Scientist: Which surface does this minibinder cover on its target, the HTH LytTR-type domain-containing protein from Chitinophaga caeni? Here are the sequences.

Target: MSSRISYFYRDGNNVFIRLITGDDYILNQSLDAIETRLDNRYFFRVTRYMIANHDAIIAYHPLKHGKLGLTLRPEYREPVYVSKPTARKFKQWFEV

Starting binder: GRIRFPIEVQERPRNTLLKITIVNEDGDRTEFFLPVNATPGDLDLFLAVVREEMKASDEDLRELRAAIERVQEEYRRQ

Predicted structure:
């Protein structure tokens, strides 16, 4: 089940689940609520509007001001950044 | 354009990462961290990001892809 999910994301007032296929489904839950139910070994809150599956993150690269850029599968409509305060925790999580 | 991209293999508990340091002619330097088991489709997505972030040419991207694939093959032989 979780291996089919690439990421959860918020767009406006709606939260979606995006599968590895690129298919979207709407959820009636906040990302905060979803995050508490997910296994932290496999999912990480990469930014305020997205929780990503480890397997959906193809690569990361440091950016200016301590942020990280992500390469996602499937790609998201805009660049996704991990904030400076979260970057160290993200790297530890992704690499372990 | 002429870019340099040394590739370092970094063993990690969950996966082995390739640290790819790209330096372009403008002197911009960025490190990319890519799992060694990236598929050809994963490389397509990764290289699209490199093109945008480093202003890499099609020739640069072809050379980078070939270099990554050689490292992947060498790793599999071990």

Colleague: It covers the target strand from I58 to P62, the neighboring T71 and R73, and a patch formed by H54 and the C-terminal F94, E95 and V96. The binder's third strand pairs with the target's at Y60, its first helix lies over I58, A59, T71 and R73, and its R12 and R14 reach the C-terminus. All the structures and binding changes here are computational predictions, not measurements.

Scientist: What does E31→P do? That glutamate in the binder's third strand only grazes the target's Y60, H61 and P62.

Colleague: The modelled interaction stays about the same, so the starting design remains the current lead. The proline rests against the target's P62, but that small nonpolar contact apparently adds little.

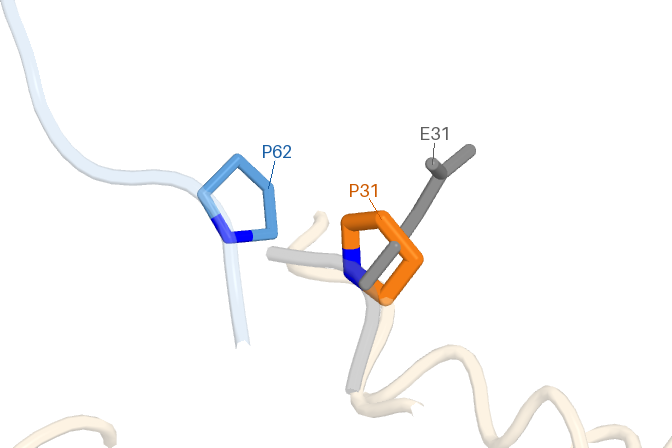
E31→P beside the target's P62, with the old side chain gray, the new one orange and target residues blue. In every panel, a dashed line is a polar contact in that particular model; some don't hold up in repeat predictions, and the text doesn't count them.

Scientist: And P13→N + E53→W? The binder's loop proline skims the target's E95 and V96, while its helix glutamate lies against the target's H61.

Colleague: That variant is expected to be a much weaker binder. It has no reliably predicted placement, so there are no new contacts to inspect. Losing proline could loosen the loop, or tryptophan could crowd the area around H61.

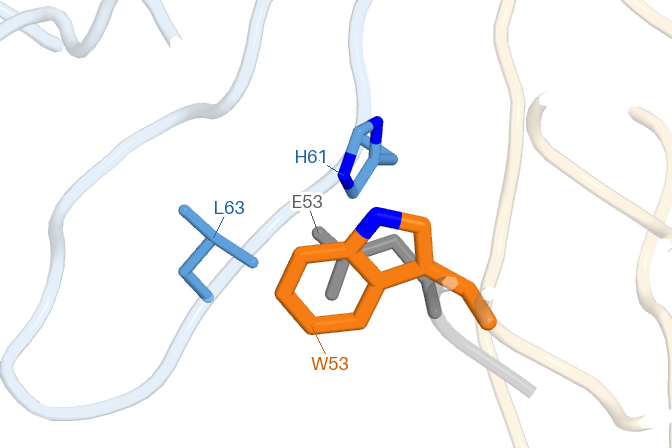
E53→W with the target's H61 and L63.

Scientist: What about L34→M + D42→Q? The binder's L34 sits on the target's I58 and A59, and its D42 touches I58 and forms a salt bridge with R73.

Colleague: Together they are predicted to weaken binding sharply. Methionine retains only A59, and neutral glutamine keeps I58 but loses the salt bridge. The binder's R14 also lets go of the target's H54, though its N15 gains a hydrogen bond to the F94 backbone. Either poorer packing or the missing charge could be responsible.

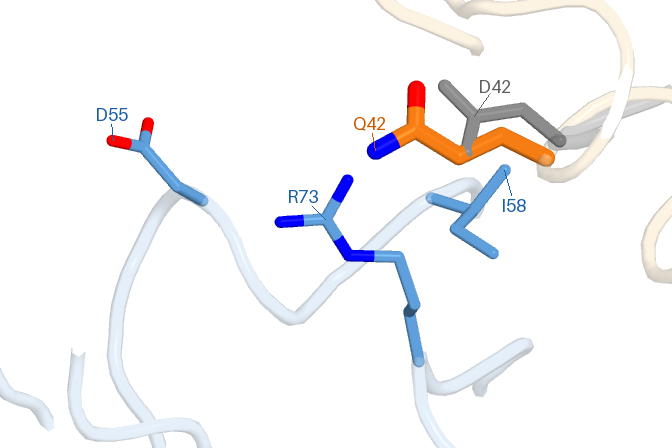
D42→Q with the target's D55, I58 and R73.

Scientist: How does R12→K + D58→S fare? The binder's R12 makes a salt bridge with the target's E95, and its D58, in the second helix, has no lasting contact with the target.

Colleague: The modelled interaction gets stronger, and this becomes the current lead. Lysine keeps the positive charge and the salt bridge, while serine stays off the interface. The contacts don't explain the gain, and neither substitution can be credited alone.

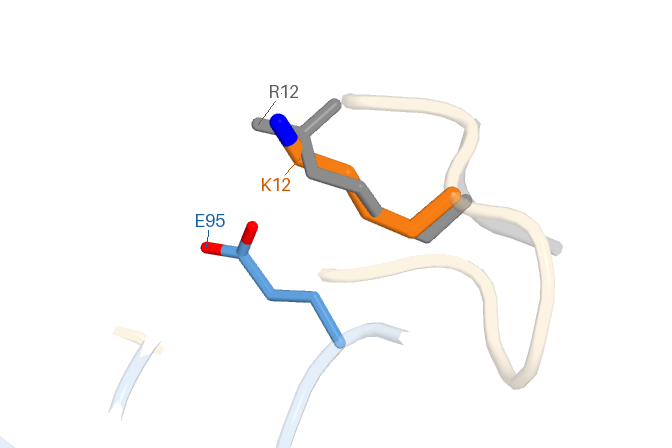
R12→K with the target's E95.

Scientist: Suppose we add L17→W + F32→L + L34→Y. In the current lead, L17 brushes the target's F94 and E95, F32 leans on its H61, and L34 covers its I58 and A59.

Colleague: That is expected to hurt badly, and the complex can no longer be placed with confidence. Two leucines become bulky aromatics while an existing ring disappears, and any of those changes might spoil the fit.

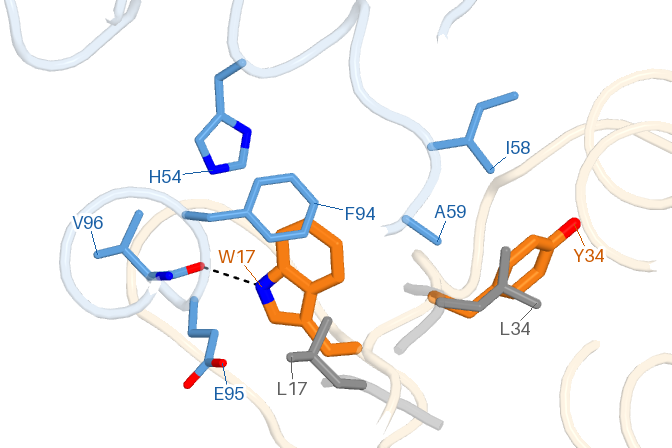
L17→W and L34→Y with the target's H54, I58, A59, F94, E95 and V96.

Scientist: What about F32→I alone, at the binder's contact with the target's H61?

Colleague: The modelled interaction gets far weaker, again without a dependable placement. Isoleucine is hydrophobic and suits strands, so the likely problem is shape: a short, branched side chain cannot offer histidine the same flat surface. Losing the ring may also account for the previous variant's result.

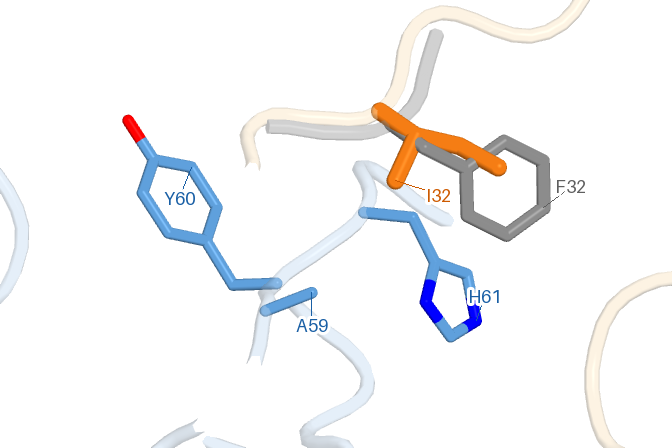
F32→I with the target's A59, Y60 and H61.

Scientist: And T30→V + E31→P + E52→R? The binder's T30 touches the target's H61, E31 passes lightly over Y60 to P62, and E52 makes no consistent contact.

Colleague: This is expected to be a stronger binder, and all three carry forward into the current lead. Valine touches H61 and P62, and proline also meets P62, which the binder's F33 gives up. R52 makes no consistent contact either. A more nonpolar surface against P62 may help, as might the shift in charge. Since E31→P alone was neutral earlier, the gain probably needs at least one of its companions.

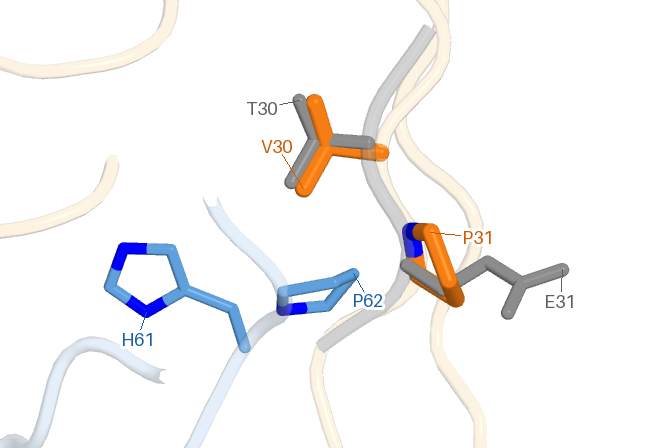
T30→V and E31→P with the target's H61 and P62.

Scientist: What happens with L34→Y + E53→W? The binder's L34 still covers the target's I58 and A59, and its E53 now only grazes H61.

Colleague: The pair is predicted to weaken binding greatly. Tyrosine touches the same residues as leucine, and tryptophan hardly reaches H61, so the contacts offer no explanation. Excess bulk is plausible, but although each substitution has appeared in another large loss, neither is isolated.

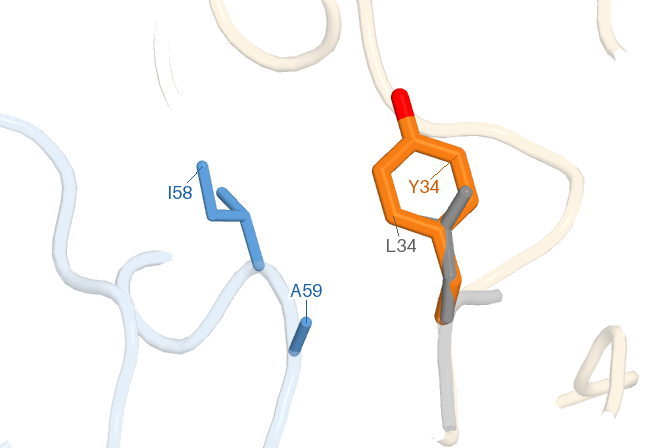
L34→Y with the target's I58 and A59.

Scientist: How about P35→K? That proline in the binder's third strand rests on the target's F94.

Colleague: The modelled interaction gets much stronger, making this the current lead. K35 keeps F94, adds packing against I58 and forms a backbone-to-backbone hydrogen bond with it. It also hydrogen-bonds to the target's H54 side chain and the H54 and I57 backbone. Elsewhere, the binder's R14 bonds to the W93 backbone, L17 settles against F94, and R52 reaches P79. Proline has no backbone NH to donate, so replacing it probably lets the strand pairing extend.

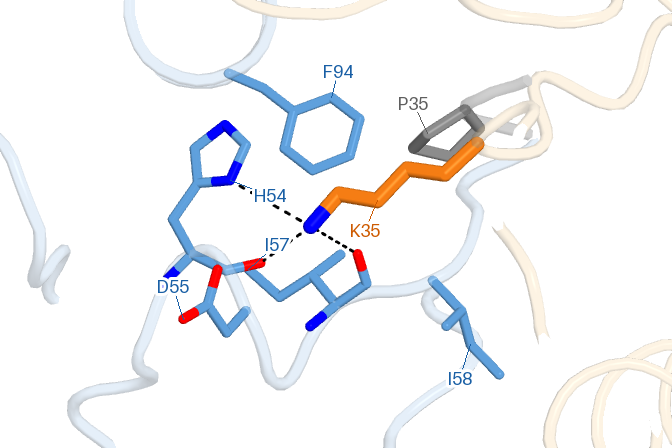
P35→K with the target's H54, D55, I57, I58 and F94.

Scientist: What does E53→P do? In this lead, the binder's glutamate lies against the target's H61.

Colleague: Predicted binding is essentially unchanged, so the current lead stays. Proline loses H61, and the binder's R52 slips off the target's P79. Both contacts therefore look dispensable.

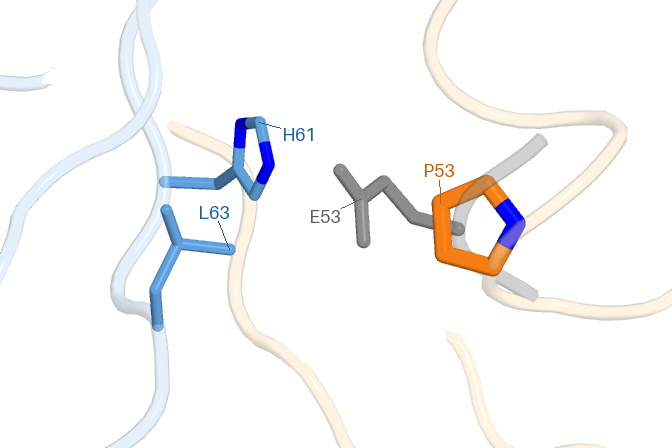
E53→P with the target's H61 and L63.

Scientist: And N15→V + E53→V? The binder's N15 hydrogen-bonds to the backbone of the target's F94, and its E53 touches H61.

Colleague: They are expected neither to help nor to hurt appreciably. V53 keeps H61, while V15 trades the hydrogen bond for contact with the target's E95. The binder's R14 and L17 lose their packing against H54 and F94, respectively. The new contact may offset those losses.

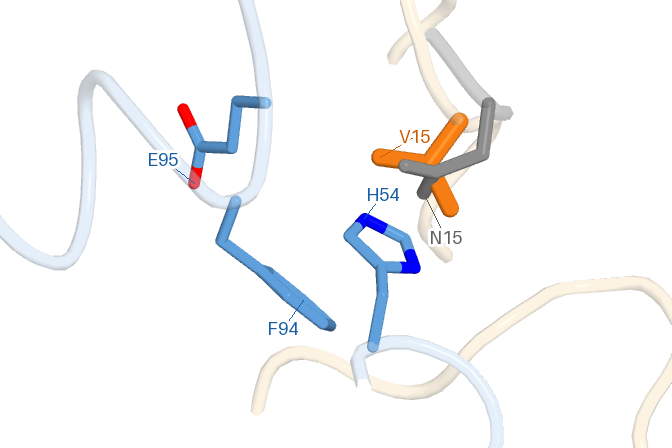
N15→V with the target's H54, F94 and E95.

Scientist: What about F46→L, where the binder's helix meets the target's A59?

Colleague: The modelled interaction holds about steady. Leucine only skims the target's A59 and T71, which suggests that this ring matters much less than the one at binder position 32.

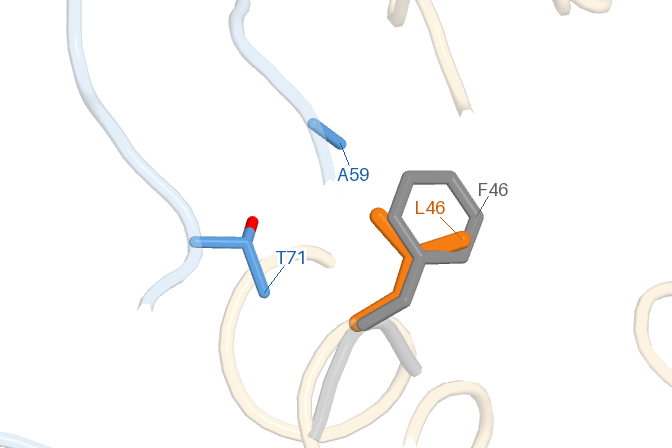
F46→L with the target's A59 and T71.

Scientist: How does P6→T + N15→V + L45→I compare? The binder's P6 is in a loop with no stable target contact, N15 bonds to the target's F94 backbone, and L45 lies on its I58 and R73.

Colleague: It is expected to bind about as well as the current lead. T6 stays clear, V15 touches the target's H54 and E95, and I45 moves from I58 toward T71 and E75 while keeping R73. The binder's K35 gains packing with I57, but its R14, L17 and V49 lose packing with H54, F94 and T71, respectively. Contacts seem to be redistributed without net benefit.

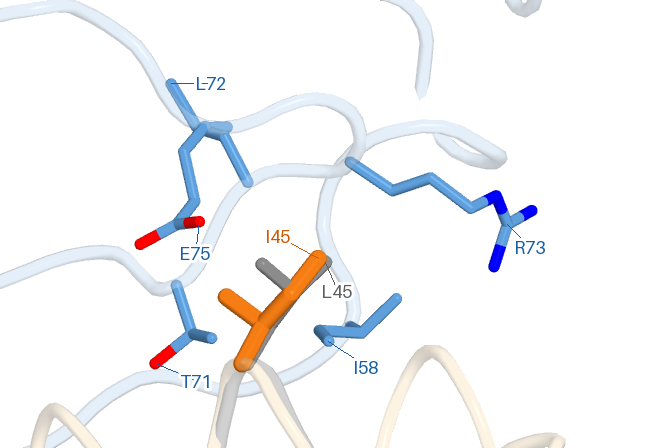
L45→I with the target's I58, T71, L72, R73 and E75.

Scientist: And just N15→V + L45→I, replacing the same asparagine at the target's F94 and leucine over I58 and R73?

Colleague: Again, predicted binding hardly moves. V15 touches the target's E95, and I45 spans I58, T71, R73 and E75, while the binder's R14, L17 and R52 each give up some packing. Touching more residues at one position need not improve the whole interface.

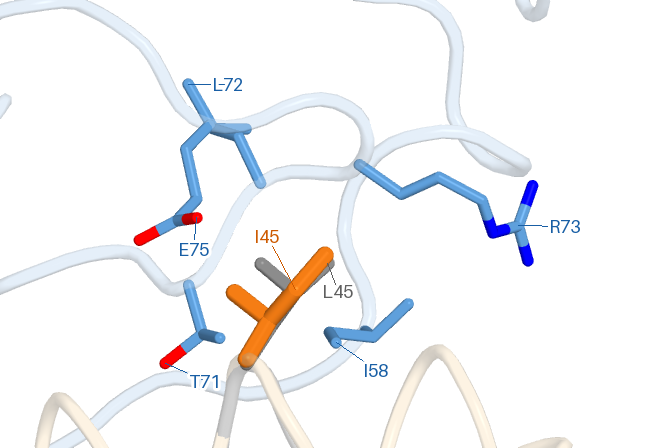
L45→I with the target's I58, T71, L72, R73 and E75.

Scientist: What about K35→L + V49→F? The binder's K35 hydrogen-bonds to the target's H54, I57 and I58 and touches F94, while its V49 sits on T71.

Colleague: The modelled interaction gets weaker, so the current lead stands. L35 keeps the I58 backbone bond and the packing against I58 and F94, but loses the bonds to H54 and I57. F49 meets the target's H61 instead of T71. The binder's R52 trades P79 for a salt bridge with E75, and its L17 and D42 lose packing with F94 and R73. The missing lysine tip or the larger helix residue could be the cause.

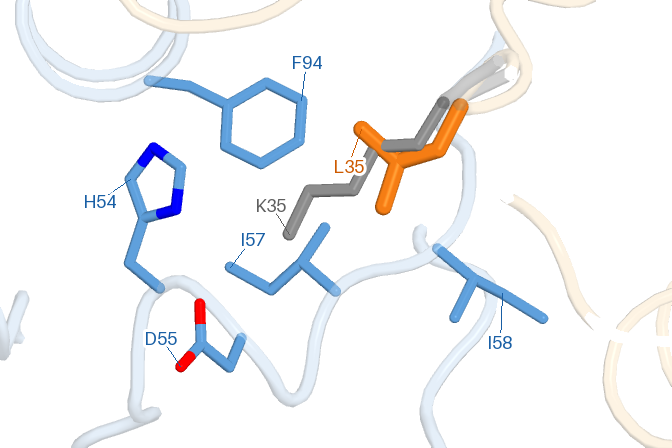
K35→L with the target's H54, D55, I57, I58 and F94.

Scientist: And P31→N + K35→E? The binder's proline touches the target's P62, and its lysine has that same network around H54, I57, I58 and F94.

Colleague: Predicted binding stays about level. Glutamate also loses the H54 and I57 bonds while keeping the I58 backbone bond and the packing against I58 and F94. N31 only brushes the target, and the binder's F33 takes over P62 from V30, while its E53 gains a hydrogen bond to H61. Unless those changes compensate, lysine's charge is not essential. The backbone bond shared by lysine, leucine and glutamate is the likelier advantage over proline, which casts some suspicion on V49→F in the previous variant.

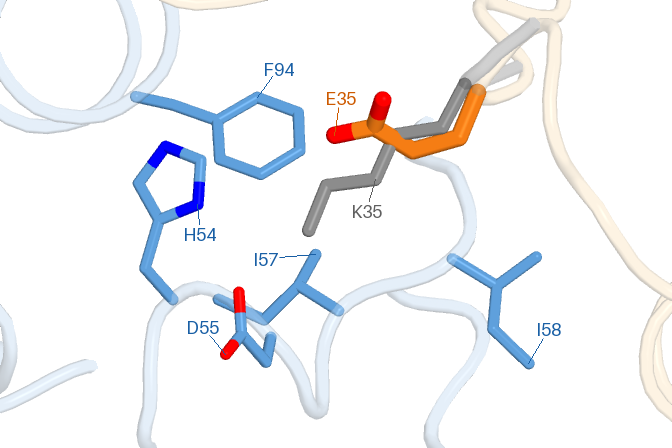
K35→E with the target's H54, D55, I57, I58 and F94.

Scientist: What does R14→K + F32→Y + F33→Y do? The binder's R14 bonds to the backbone of the target's R41, W93 and E95 and touches H54 and V96. Its F32 leans on H61, and its F33 pairs with and lies against Y60.

Colleague: The modelled interaction is much the same. Both tyrosines preserve the phenylalanines' contacts, consistent with a flat ring being what matters at position 32. K14 keeps the target's W93, E95 and V96 but loses R41 and H54. The binder's N15 picks up a hydrogen bond to H54, perhaps compensating, while its E53 leaves H61.

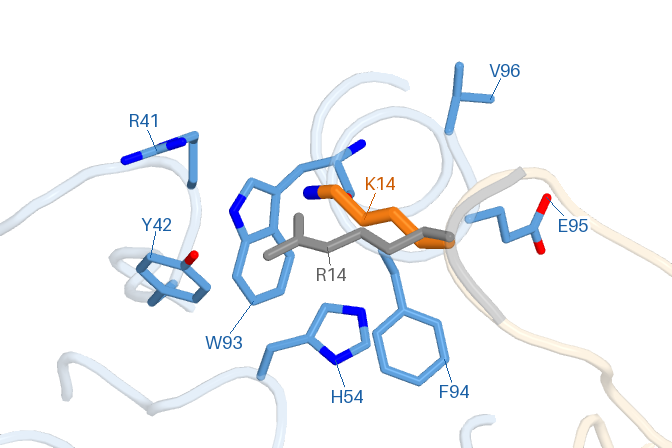
R14→K with the target's R41, Y42, H54, W93, F94, E95 and V96.

Scientist: And R14→L + L17→F + F32→Y? The binder's arginine has the contacts just described, its L17 rests on the target's F94 and E95, and its F32 meets H61.

Colleague: No real change in binding is predicted. F17 and Y32 keep their partners, but L14 holds only the target's V96, through packing and a backbone bond. The binder's N15 moves its hydrogen bonding from F94 to V96, and its K12 touches V96 while losing the E95 salt bridge. The target's C-terminus seems to accept several arrangements.

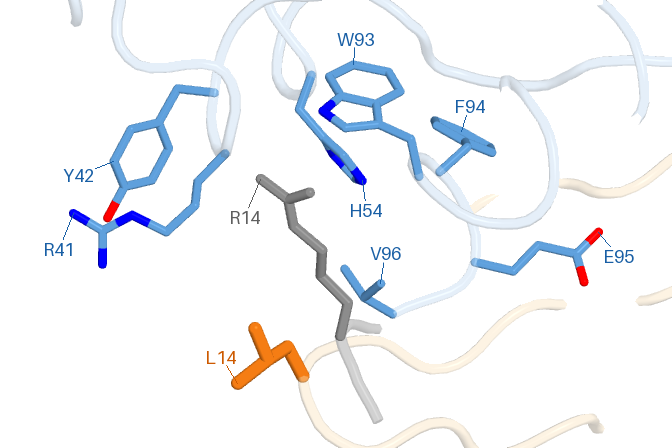
R14→L with the target's R41, Y42, H54, W93, F94, E95 and V96.

Scientist: Which design comes out best overall?

Colleague: The current lead, carrying R12→K + T30→V + E31→P + P35→K + E52→R + D58→S. Its interface is confidently predicted, and it is expected to be a much stronger binder than the starting design.

Final binder: GRIRFPIEVQEKPRNTLLKITIVNEDGDRVPFFLKVNATPGDLDLFLAVVRREMKASSEDLRELRAAIERVQEEYRRQ

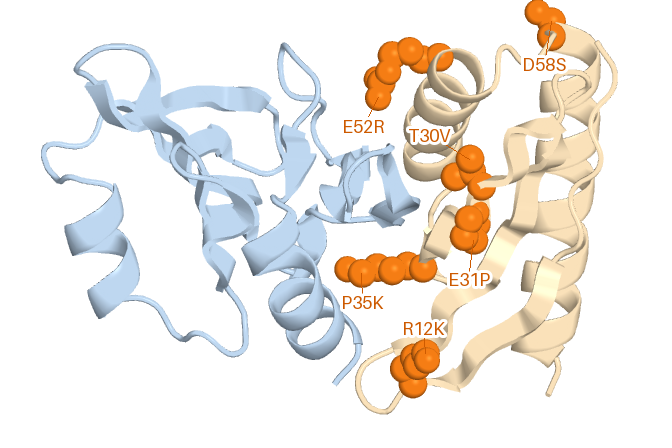
The whole final complex, with the target pale blue, the binder pale orange and the side chains that differ from the start as orange spheres.

Scientist: So what does this target want from a binder?

Colleague: The predictions favor a strand paired with the target's I58 and Y60 through binder positions 35 and 33. Position 35 appears to need a free backbone NH and a side chain that can lie against I58 and F94, with lysine giving the large predicted gain. Position 32 favors an aromatic ring against the target's H61, and small nonpolar residues at 30 and 31 suit its P62.

Leucine at 34 over the target's I58 and A59, and aspartate at 42 opposite its R73, are worth keeping, although their replacements appear only in combinations. Binder positions 12, 14, 15, 17, 45 and 46 tolerate some variation, and 53 accepts compact residues. The predictions argue most clearly against isoleucine at 32 and proline at 35, and more tentatively against bulky aromatics at 34, 49 and 53.